Antibody Fv variants against a DUF1828 domain-containing protein

The target was a DUF1828 domain-containing protein from Lactobacillales, possibly a single domain of it: MNIEVIQTDALDELNDMMAFWYLPDEKIISDDGWTYHEVYEETPQTEELAIRCCERFFCEFYQAEKEFIYRLKDNEDKETGITRLIQAITMFNTLYFK

Starting Fv (each chain numbered sequentially, with H: for heavy, L: for light and no prefix for target residues): VH: EVQLVQSGAEVKKPGASVKVSCKASGYTSIIRAIHWVRQAPGQGLEWIGGIRTFSGRAFYRRKFQGRVTMTADTSTSTVYMELSSLRSEDTAVYYCARFATPVYDPRDYWGQGTLVTVSS VL: DVQVTQSPSSLSASVGDRVTITCRSSQSLVYRYGINVLSWYLHKPGKAPQLLIYEASNRASGVPDRFSGSGSGTDFTLTISSLQPEDFATYYCQQGLDSPTTFGQGTKVEIK

Folding the sequences together gives this model.
């Protein structure tokens, strides 16, 4: 299986440690939908918030699968992508869960 | 290539449960979620829910909330959908599918379908 | 939830006919970079659904040139330029933008 699980020490608003899945062939790091599936109610406003939080940190909210993802550029260190995802998710959690 | 193979047809009484399996083979790292879709006789395709294959987190259409449970066994690359409190209107062909996800792969993959018949 | 509605619900046609099926979404299906997350499927009894078009206009691998998709935002069209005998089936649009993902009610294409 060509996938790497990334465990981080970063905590979300629910005191869960963030974990990510790295697909090296696709150059994608993903939260596998963990963040968005914690929302109380899925609404267009909630999705817009996720999109804006992702865009601020060069991440992407993949609406079809409700994933926070980062697409690595050529020669980019995956640690940069992990940092950007943590920032986007933390912003979303802060603004959504208050 | 990715293939999805489902368990065989089932005949059930009203009030019973059914558990359908969907086994994935091939390059499975690009299967981020498996979705379940059914078609009752004379009806269209109806999405039931899905499951993230690595995390095991499931999400269900509200209509099925409380009656459906989806689970994943990563060691066997198999997902399961269990539908409880069966009614005659649950008679349908049930499909597991990986929808096209252009972010990862634009191809889709579907199981062969499992006929579930609910009759007195 | 995002609703998608197809028109017509059924139609009769002959081999060689041009067929047009429409799909309307209750909200825009535009994703990042202008991508419309709308798929078209062909479904025959006893077989799994077959993807024809993804992202509104891209043909899936192995799908003949006679199938084309167009449209953006809320209005989408599947066109079959010259029906073949194997094209008599039910066609579905599906939005993949938002959860729960939803299918149109289907368009049955029957032989006249």
């Amino acid at each position: 299986m060509n996938i790497e699980v990334i465990q981080t020490d970063a905590l979300d608003e629910l005191n869960d440690m963030m974990a990510f899945w790295y697909l090296p062939d696709e150059k994608i790091i993903s939260d596998d939908g963990w963040t968005y599936h914690e929302v109380y109610e899925e609404t267009p406003q909630t999705e817009e918030l996720a999109i804006r939080c992702c865009e601020r940190f060069f991440c992407e909210f993949y609406q079809a699968e409700k994933e926070f993802i980062y697409r690595l550029k050529d020669n980019e260190d995956k640690e940069t992508g992990i940092t950007r995802l943590i920032q986007a998710i933390t912003m979303f959690n802060t603004l959504y869960f208050k | 290539e990715v293939q999805l193979v489902q368990s065989g047809a089932e005949v059930k009484k009203p009030g019973a449960s059914v558990k359908v399996s969907c086994k994935a083979s091939g390059y499975t790292s690009i299967i981020r979620a498996i979705h379940w879709v059914r078609q009752a006789p004379g009806q269209g395709l109806e999405w039931i829910g899905g499951i993230r294959t690595f995390s095991g987190r499931a999400f269900y259409r509200r209509k099925f909330q409380g009656r459906v449970t989806m689970t994943a066994d990563t060691s066997t690359s198999t997902v399961y959908m269990e539908l409880s409190s069966l009614r005659s209107e649950d008679t349908a062909v049930y499909y597991c599918a990986r929808f096209a996800t252009p972010v990862y792969d634009p191809r889709d993959y579907w199981g062969q379908g499992t006929l579930v018949t609910v009759s007195s | 939830d995002v609703q998608v509605t197809q028109s017509p619900s059924s139609l009769s046609a002959s081999v060689g006919d041009r067929v047009t099926i429409t799909c309307r979404s209750s909200q825009s299906l535009v994703y990042r970079y202008g991508i419309n997350v709308l798929s078209w499927y062909l479904h025959k009894p006893g077989k799994a659904p077959q993807l024809l078009i993804y992202e509104a206009s891209n043909r899936a691998s192995g799908v003949p040139d006679r199938f084309s998709g167009s449209g953006s935002g809320t209005d989408f069209t599947l066109t079959i330029s010259s029906l073949q005998p194997e094209d008599f089936a039910t066609y579905y649009c599906q939005q993949g933008l938002d959860s729960p993902t939803t299918f149109g009610q289907g368009t049955k294409v029957e032989i006249k």

All structures and binding outcomes described here were computed, and none was measured.

1. H:R52E replaced a CDR-H2 arginine that formed salt bridges with the target's D32, E65 and E67. The variant was predicted to bind far more weakly than the starting Fv. It could not be placed reliably on the target, but a carboxylate facing three acidic residues would probably be repelled.

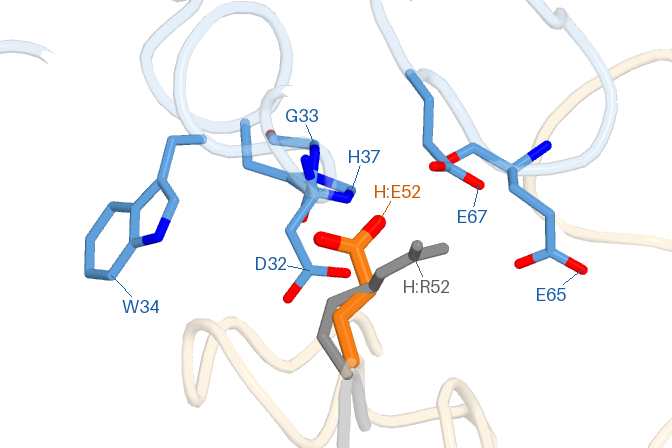
H:R52E overlaid on the earlier pose near D32, E65 and E67, with the old side chain gray, the new one orange and target residues blue. Only one of the repeated predictions is pictured each time, with dashes for its possible hydrogen bonds; the text counts only contacts that most of the models share.

2. H:A33T changed a CDR-H1 alanine that only grazed E65. The swap was expected to help, and this variant became the parent sequence, the base for further swaps. Threonine hydrogen-bonded to E65, which suggests that its hydroxyl gave the carboxylate a partner alanine could not supply.

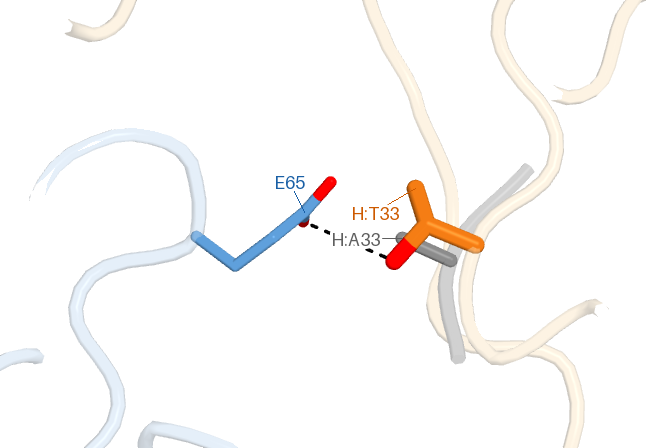
H:A33T beside target E65.

3. L:R32Y exchanged a CDR-L1 arginine that lay against E60 and hydrogen-bonded to the C59 backbone. Predicted binding was tighter, so the swap was kept. Tyrosine rested against E55 and E60 and bonded to the F61 backbone, while neighboring L:Y33 gained a hydrogen bond to E60. Despite the nearby acids, an aromatic ring apparently fitted better than a positive charge.

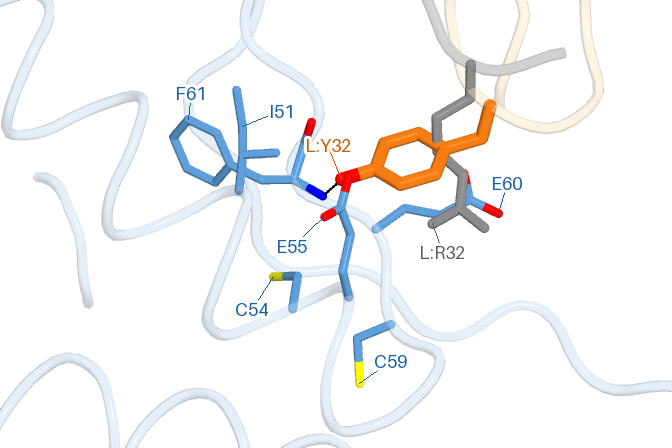
L:R32Y among target E55, C59, E60 and F61.

4. L:Y32K put lysine in place of that tyrosine, with its contacts to E55, E60 and F61. This was expected to reduce affinity, and the tyrosine stayed. Lysine touched C59 and E60 much as arginine had, and the L:Y33 bond to E60 disappeared, again pointing to a preference for the ring.

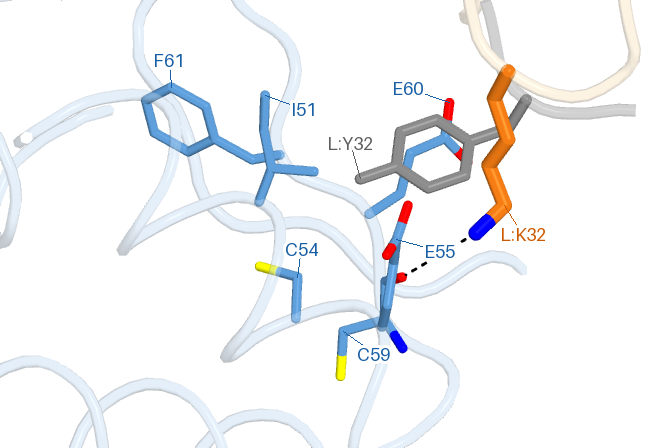
L:Y32K with target E55, C59, E60 and F61.

5. H:V103A and L:D98E came together. The CDR-H3 valine contacted I28, Y62 and I69, while the CDR-L3 aspartate touched Q63 and paired with K66, close to the like charge of E47. The pair was predicted to destabilize the complex and was dropped. Alanine retained only a backbone bond to R71, and glutamate hydrogen-bonded to Q63 but lost K66. Either the missing hydrophobic contact or the missing salt bridge could have been responsible.

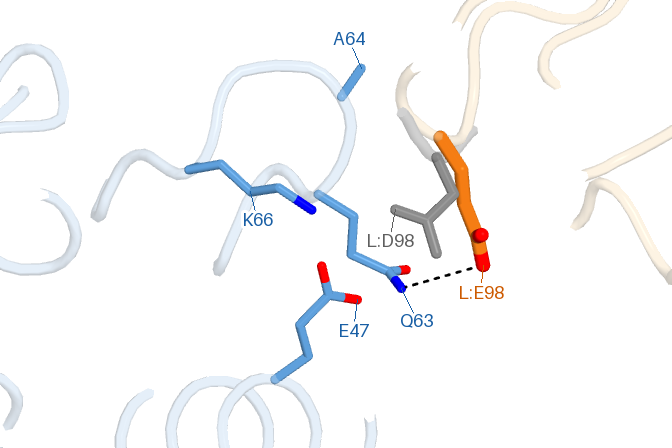
L:D98E near target E47, Q63 and K66.

6. H:F54L altered a CDR-H2 phenylalanine that leaned on W21. Predicted affinity was essentially unchanged, and the parent sequence kept phenylalanine. Leucine also reached W21, so an aliphatic side chain seemed able to do the same job.

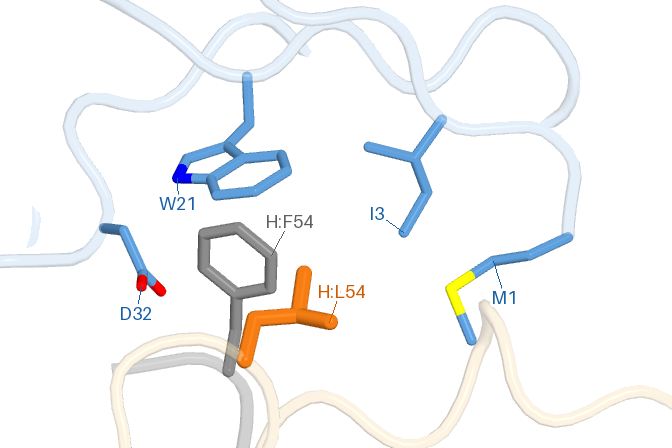
H:F54L near target M1, I3 and W21.

7. H:V103E and L:Y32R replaced the valine on I28, Y62 and I69 and the tyrosine on E55, E60 and F61. Together they were expected to hurt badly, and neither was retained. Glutamate still touched Y62 but sat near the negative E60, and arginine contacted only I51. Charge repulsion probably added to the cost of undoing variant 3.

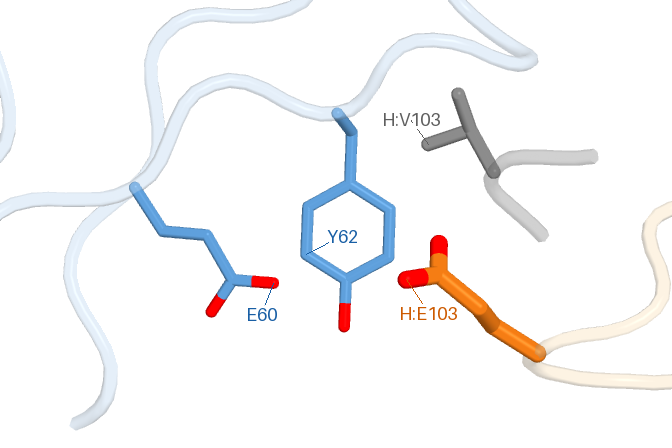
H:V103E near target E60 and Y62, with the old binder overlaid on the new pose.

8. H:R52D substituted aspartate for the arginine bridging D32, E65 and E67. Much weaker binding was predicted, leaving the parent sequence as it was. Aspartate ended up near E65, and H:H35 lost its hydrogen bond to that residue. As in variant 1, the likely problem was an acid facing an acidic cluster.

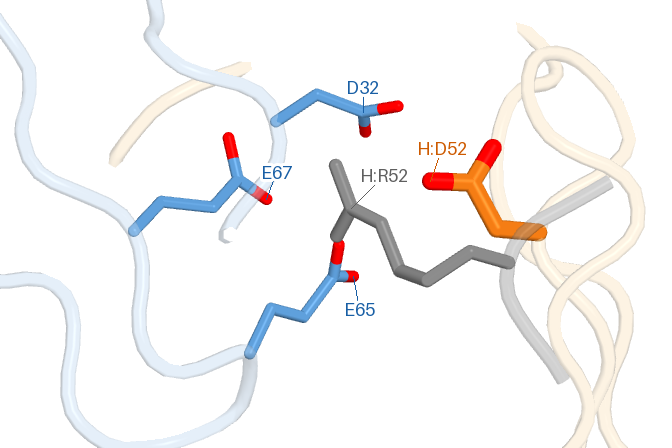
H:R52D with target D32, E65 and E67.

9. H:R52Y and H:R57P changed that same bridging arginine and a second CDR-H2 arginine, which touched and hydrogen-bonded to H37. The combination was predicted to stabilize the complex, and both swaps entered the parent sequence. Tyrosine lay against D32 and E67, bonding to E67 and the E65 backbone, while proline rested on W34 and H37. Packing and neutral hydrogen bonds may have made up for the salt bridges, and proline may have stiffened the loop, but neither swap was tested alone.

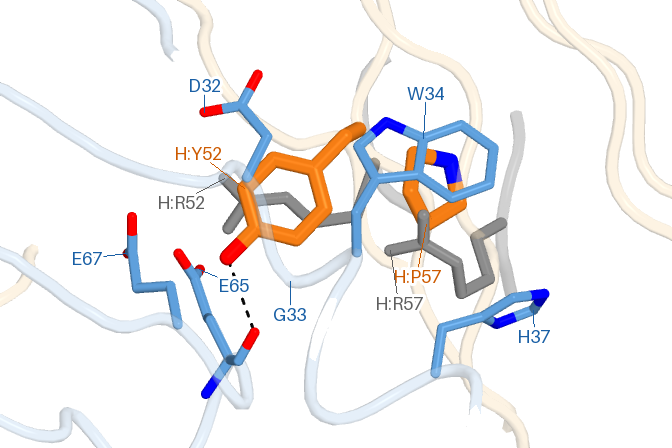
H:R52Y and H:R57P among target D32, W34, H37, E65 and E67.

10. H:Y52P and L:Y33I replaced two tyrosines, the first contacting D32, E65 and E67, the second bonding to E60 and touching R71. The variant was expected to reduce affinity sharply and was set aside. Proline made no lasting target contact, and isoleucine kept R71 but lost E60. Hydrogen bonds vanished at both sites, so either swap or both could have mattered.

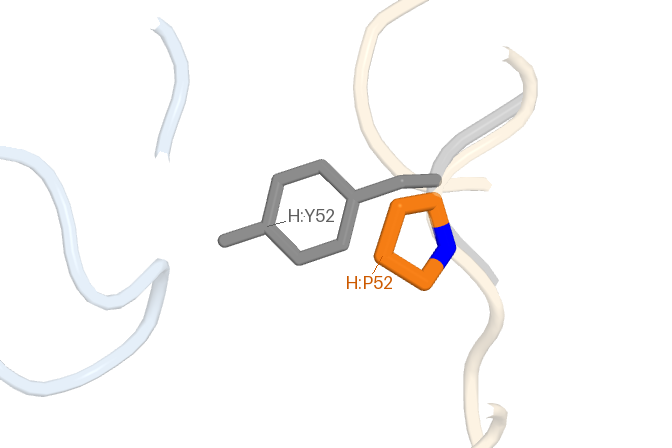
H:Y52P with the old binder overlaid on the new pose and no target residue near enough to draw.

11. H:Y104I swapped a CDR-H3 tyrosine that contacted L23, I28 and E67 and hydrogen-bonded to E67. It was predicted to destabilize the complex severely and was not kept. Isoleucine reached only I28. Hydrophobicity alone seemed insufficient where tyrosine had spanned a nonpolar patch and offered a hydroxyl to an acid.

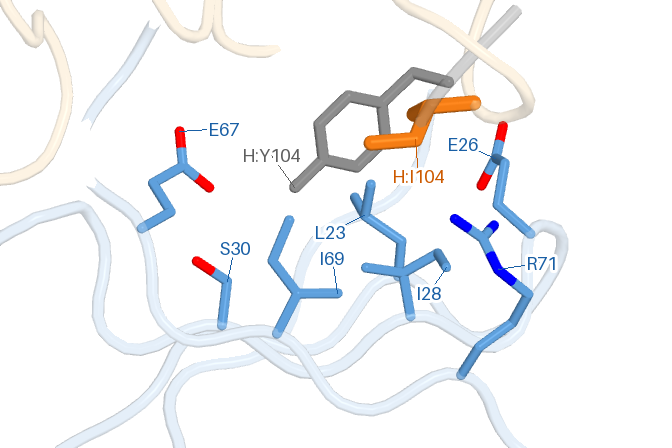
H:Y104I near target L23, I28 and E67.

12. H:T33K changed the threonine that touched and hydrogen-bonded to E65. The prediction was weaker binding, so threonine remained. Lysine did form a salt bridge with E65, but H:H35 and H:F59 no longer packed against that residue. The longer side chain may have disturbed its neighbors more than the charge pair could repay.

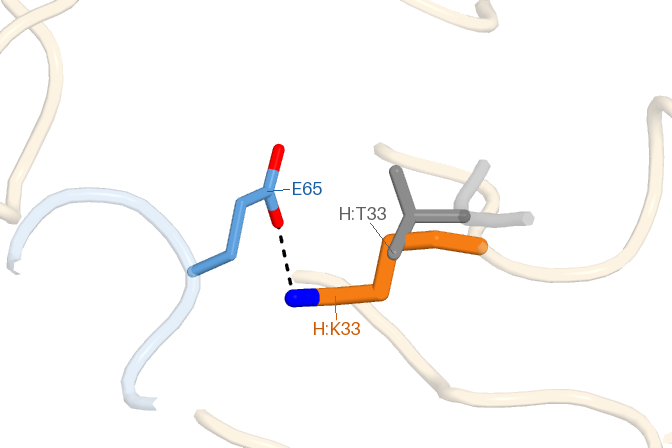
H:T33K beside target E65.

13. L:Y32N was combined with L:L97M. The tyrosine contacted E60 and the F61 backbone, and the CDR-L3 leucine lay on Q63 with a backbone-to-backbone bond to A64. A large drop in affinity was expected, and both swaps were discarded. Each new residue merely brushed the target, suggesting that two light-chain footholds had loosened, though their shares could not be separated.

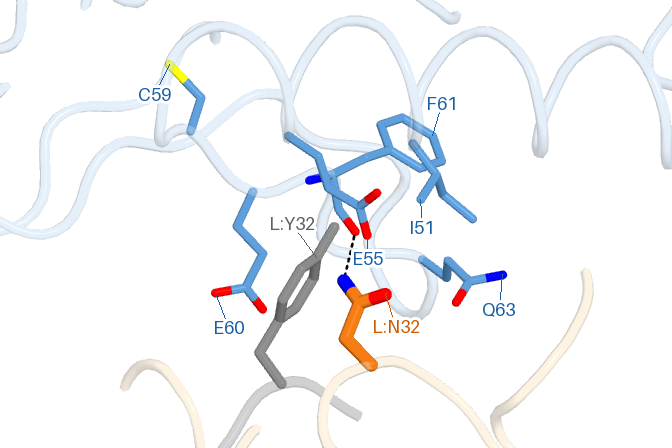
L:Y32N near target I51, E60, F61 and Q63.

14. H:F59N replaced a CDR-H2 phenylalanine lying against E65 and K66. This swap was expected to hurt and went no further. Asparagine found no consistent target contact, probably because it was too small and polar to cover the aliphatic stems of those charged residues.

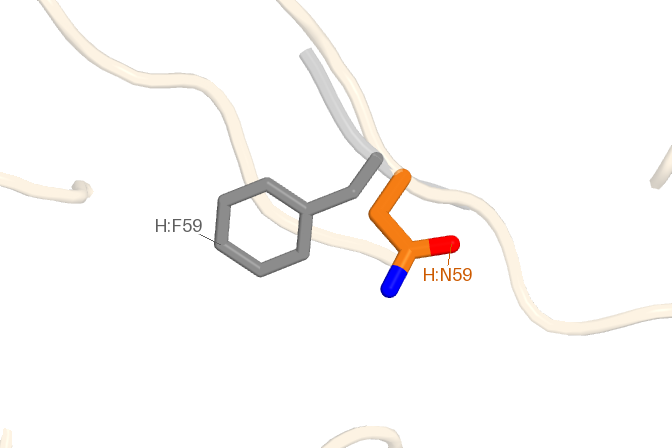
H:F59N with the old binder overlaid on the new pose and no target residue within drawing range.

15. H:Y52N exchanged the tyrosine that lay on D32 and E67 and bonded to E67 and the E65 backbone. The variant was predicted to bind more weakly than the parent sequence, which was retained. Asparagine managed only a hydrogen bond to D32, and presumably lacked the reach to engage the whole cluster.

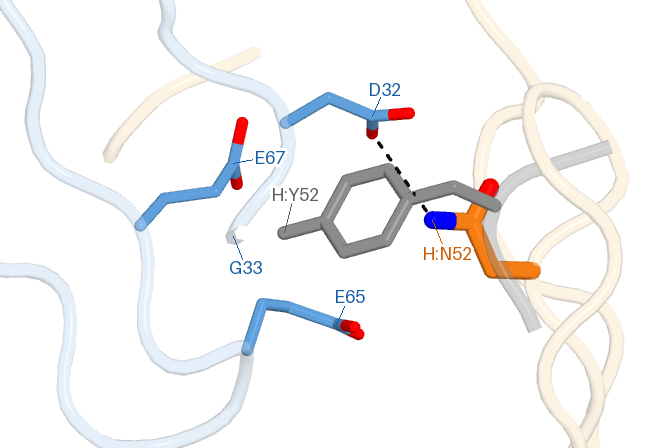
H:Y52N with target D32, E65 and E67.

16. H:T33A and L:Y33D changed the threonine bonded to E65 and the tyrosine contacting E60 and R71. They were predicted to destabilize the complex greatly, and neither was carried forward. Alanine touched E65 without a hydrogen bond, and aspartate had no stable target contact. Reversing variant 2 likely explained part of the loss, and putting an acid in place of E60's partner may have added to it.

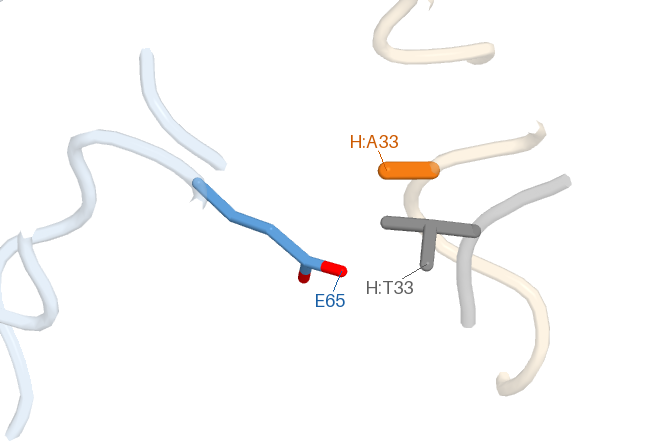
H:T33A beside target E65.

17. H:Y52D and H:P57L replaced the tyrosine at D32, E65 and E67 and the proline on W34 and H37. Far weaker binding was predicted, and the parent sequence stood. No reliable bound structure emerged, so contacts could not explain the result, although it fitted the earlier variants with an acid at H:52.

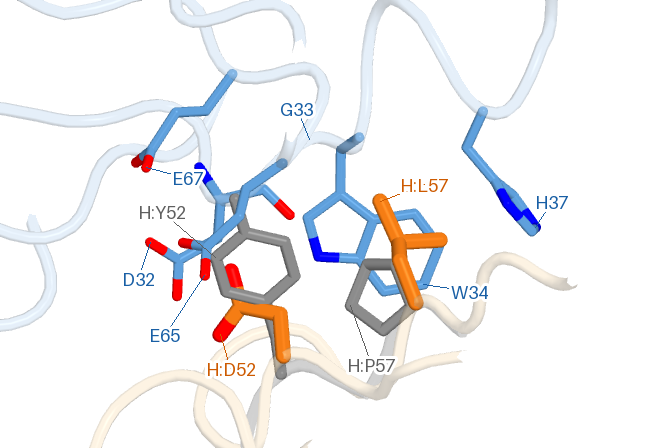
H:Y52D and H:P57L overlaid on the earlier pose near target D32, W34, H37, E65 and E67.

The best design overall was variant 9, carrying H:A33T, H:R52Y, H:R57P and L:R32Y. Its interface was modelled with confidence, and it was predicted to bind far more tightly than the starting Fv.

Final sequence: VH: EVQLVQSGAEVKKPGASVKVSCKASGYTSIIRTIHWVRQAPGQGLEWIGGIYTFSGPAFYRRKFQGRVTMTADTSTSTVYMELSSLRSEDTAVYYCARFATPVYDPRDYWGQGTLVTVSS VL: DVQVTQSPSSLSASVGDRVTITCRSSQSLVYYYGINVLSWYLHKPGKAPQLLIYEASNRASGVPDRFSGSGSGTDFTLTISSLQPEDFATYYCQQGLDSPTTFGQGTKVEIK

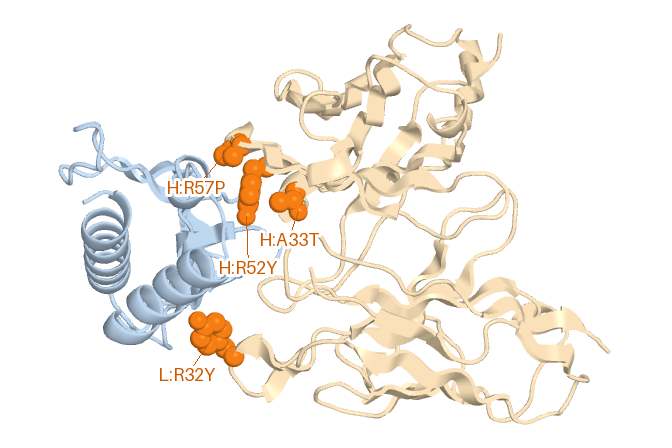
The final complex, with the target pale blue, the binder pale orange and side chains that differ from the start as orange spheres.

Against this target, the predictions favored aromatic packing and hydroxyl groups around the acidic residues. The D32, E65 and E67 cluster was best served by a small hydrogen-bond donor, threonine, at H:33, phenylalanine at H:59, and tyrosine at H:52 together with proline at H:57 against W34 and H37. In CDR-H3, tyrosine was strongly preferred to isoleucine at H:104, linking L23 and I28 to E67, and valine at H:103 appeared to suit I28, Y62 and I69. Around E60, tyrosine was favored at L:32 and probably L:33, though L:33 and H:103 were only changed in pairs. H:54 accepted either phenylalanine or leucine against W21.

The predictions argued most clearly against acids at H:52, and less directly against acids at H:103 and L:33. They also disfavored trading interface rings for asparagine. Positive charge was no shortcut either, since lysine at H:33 or L:32 was expected to reduce affinity even beside a target glutamate.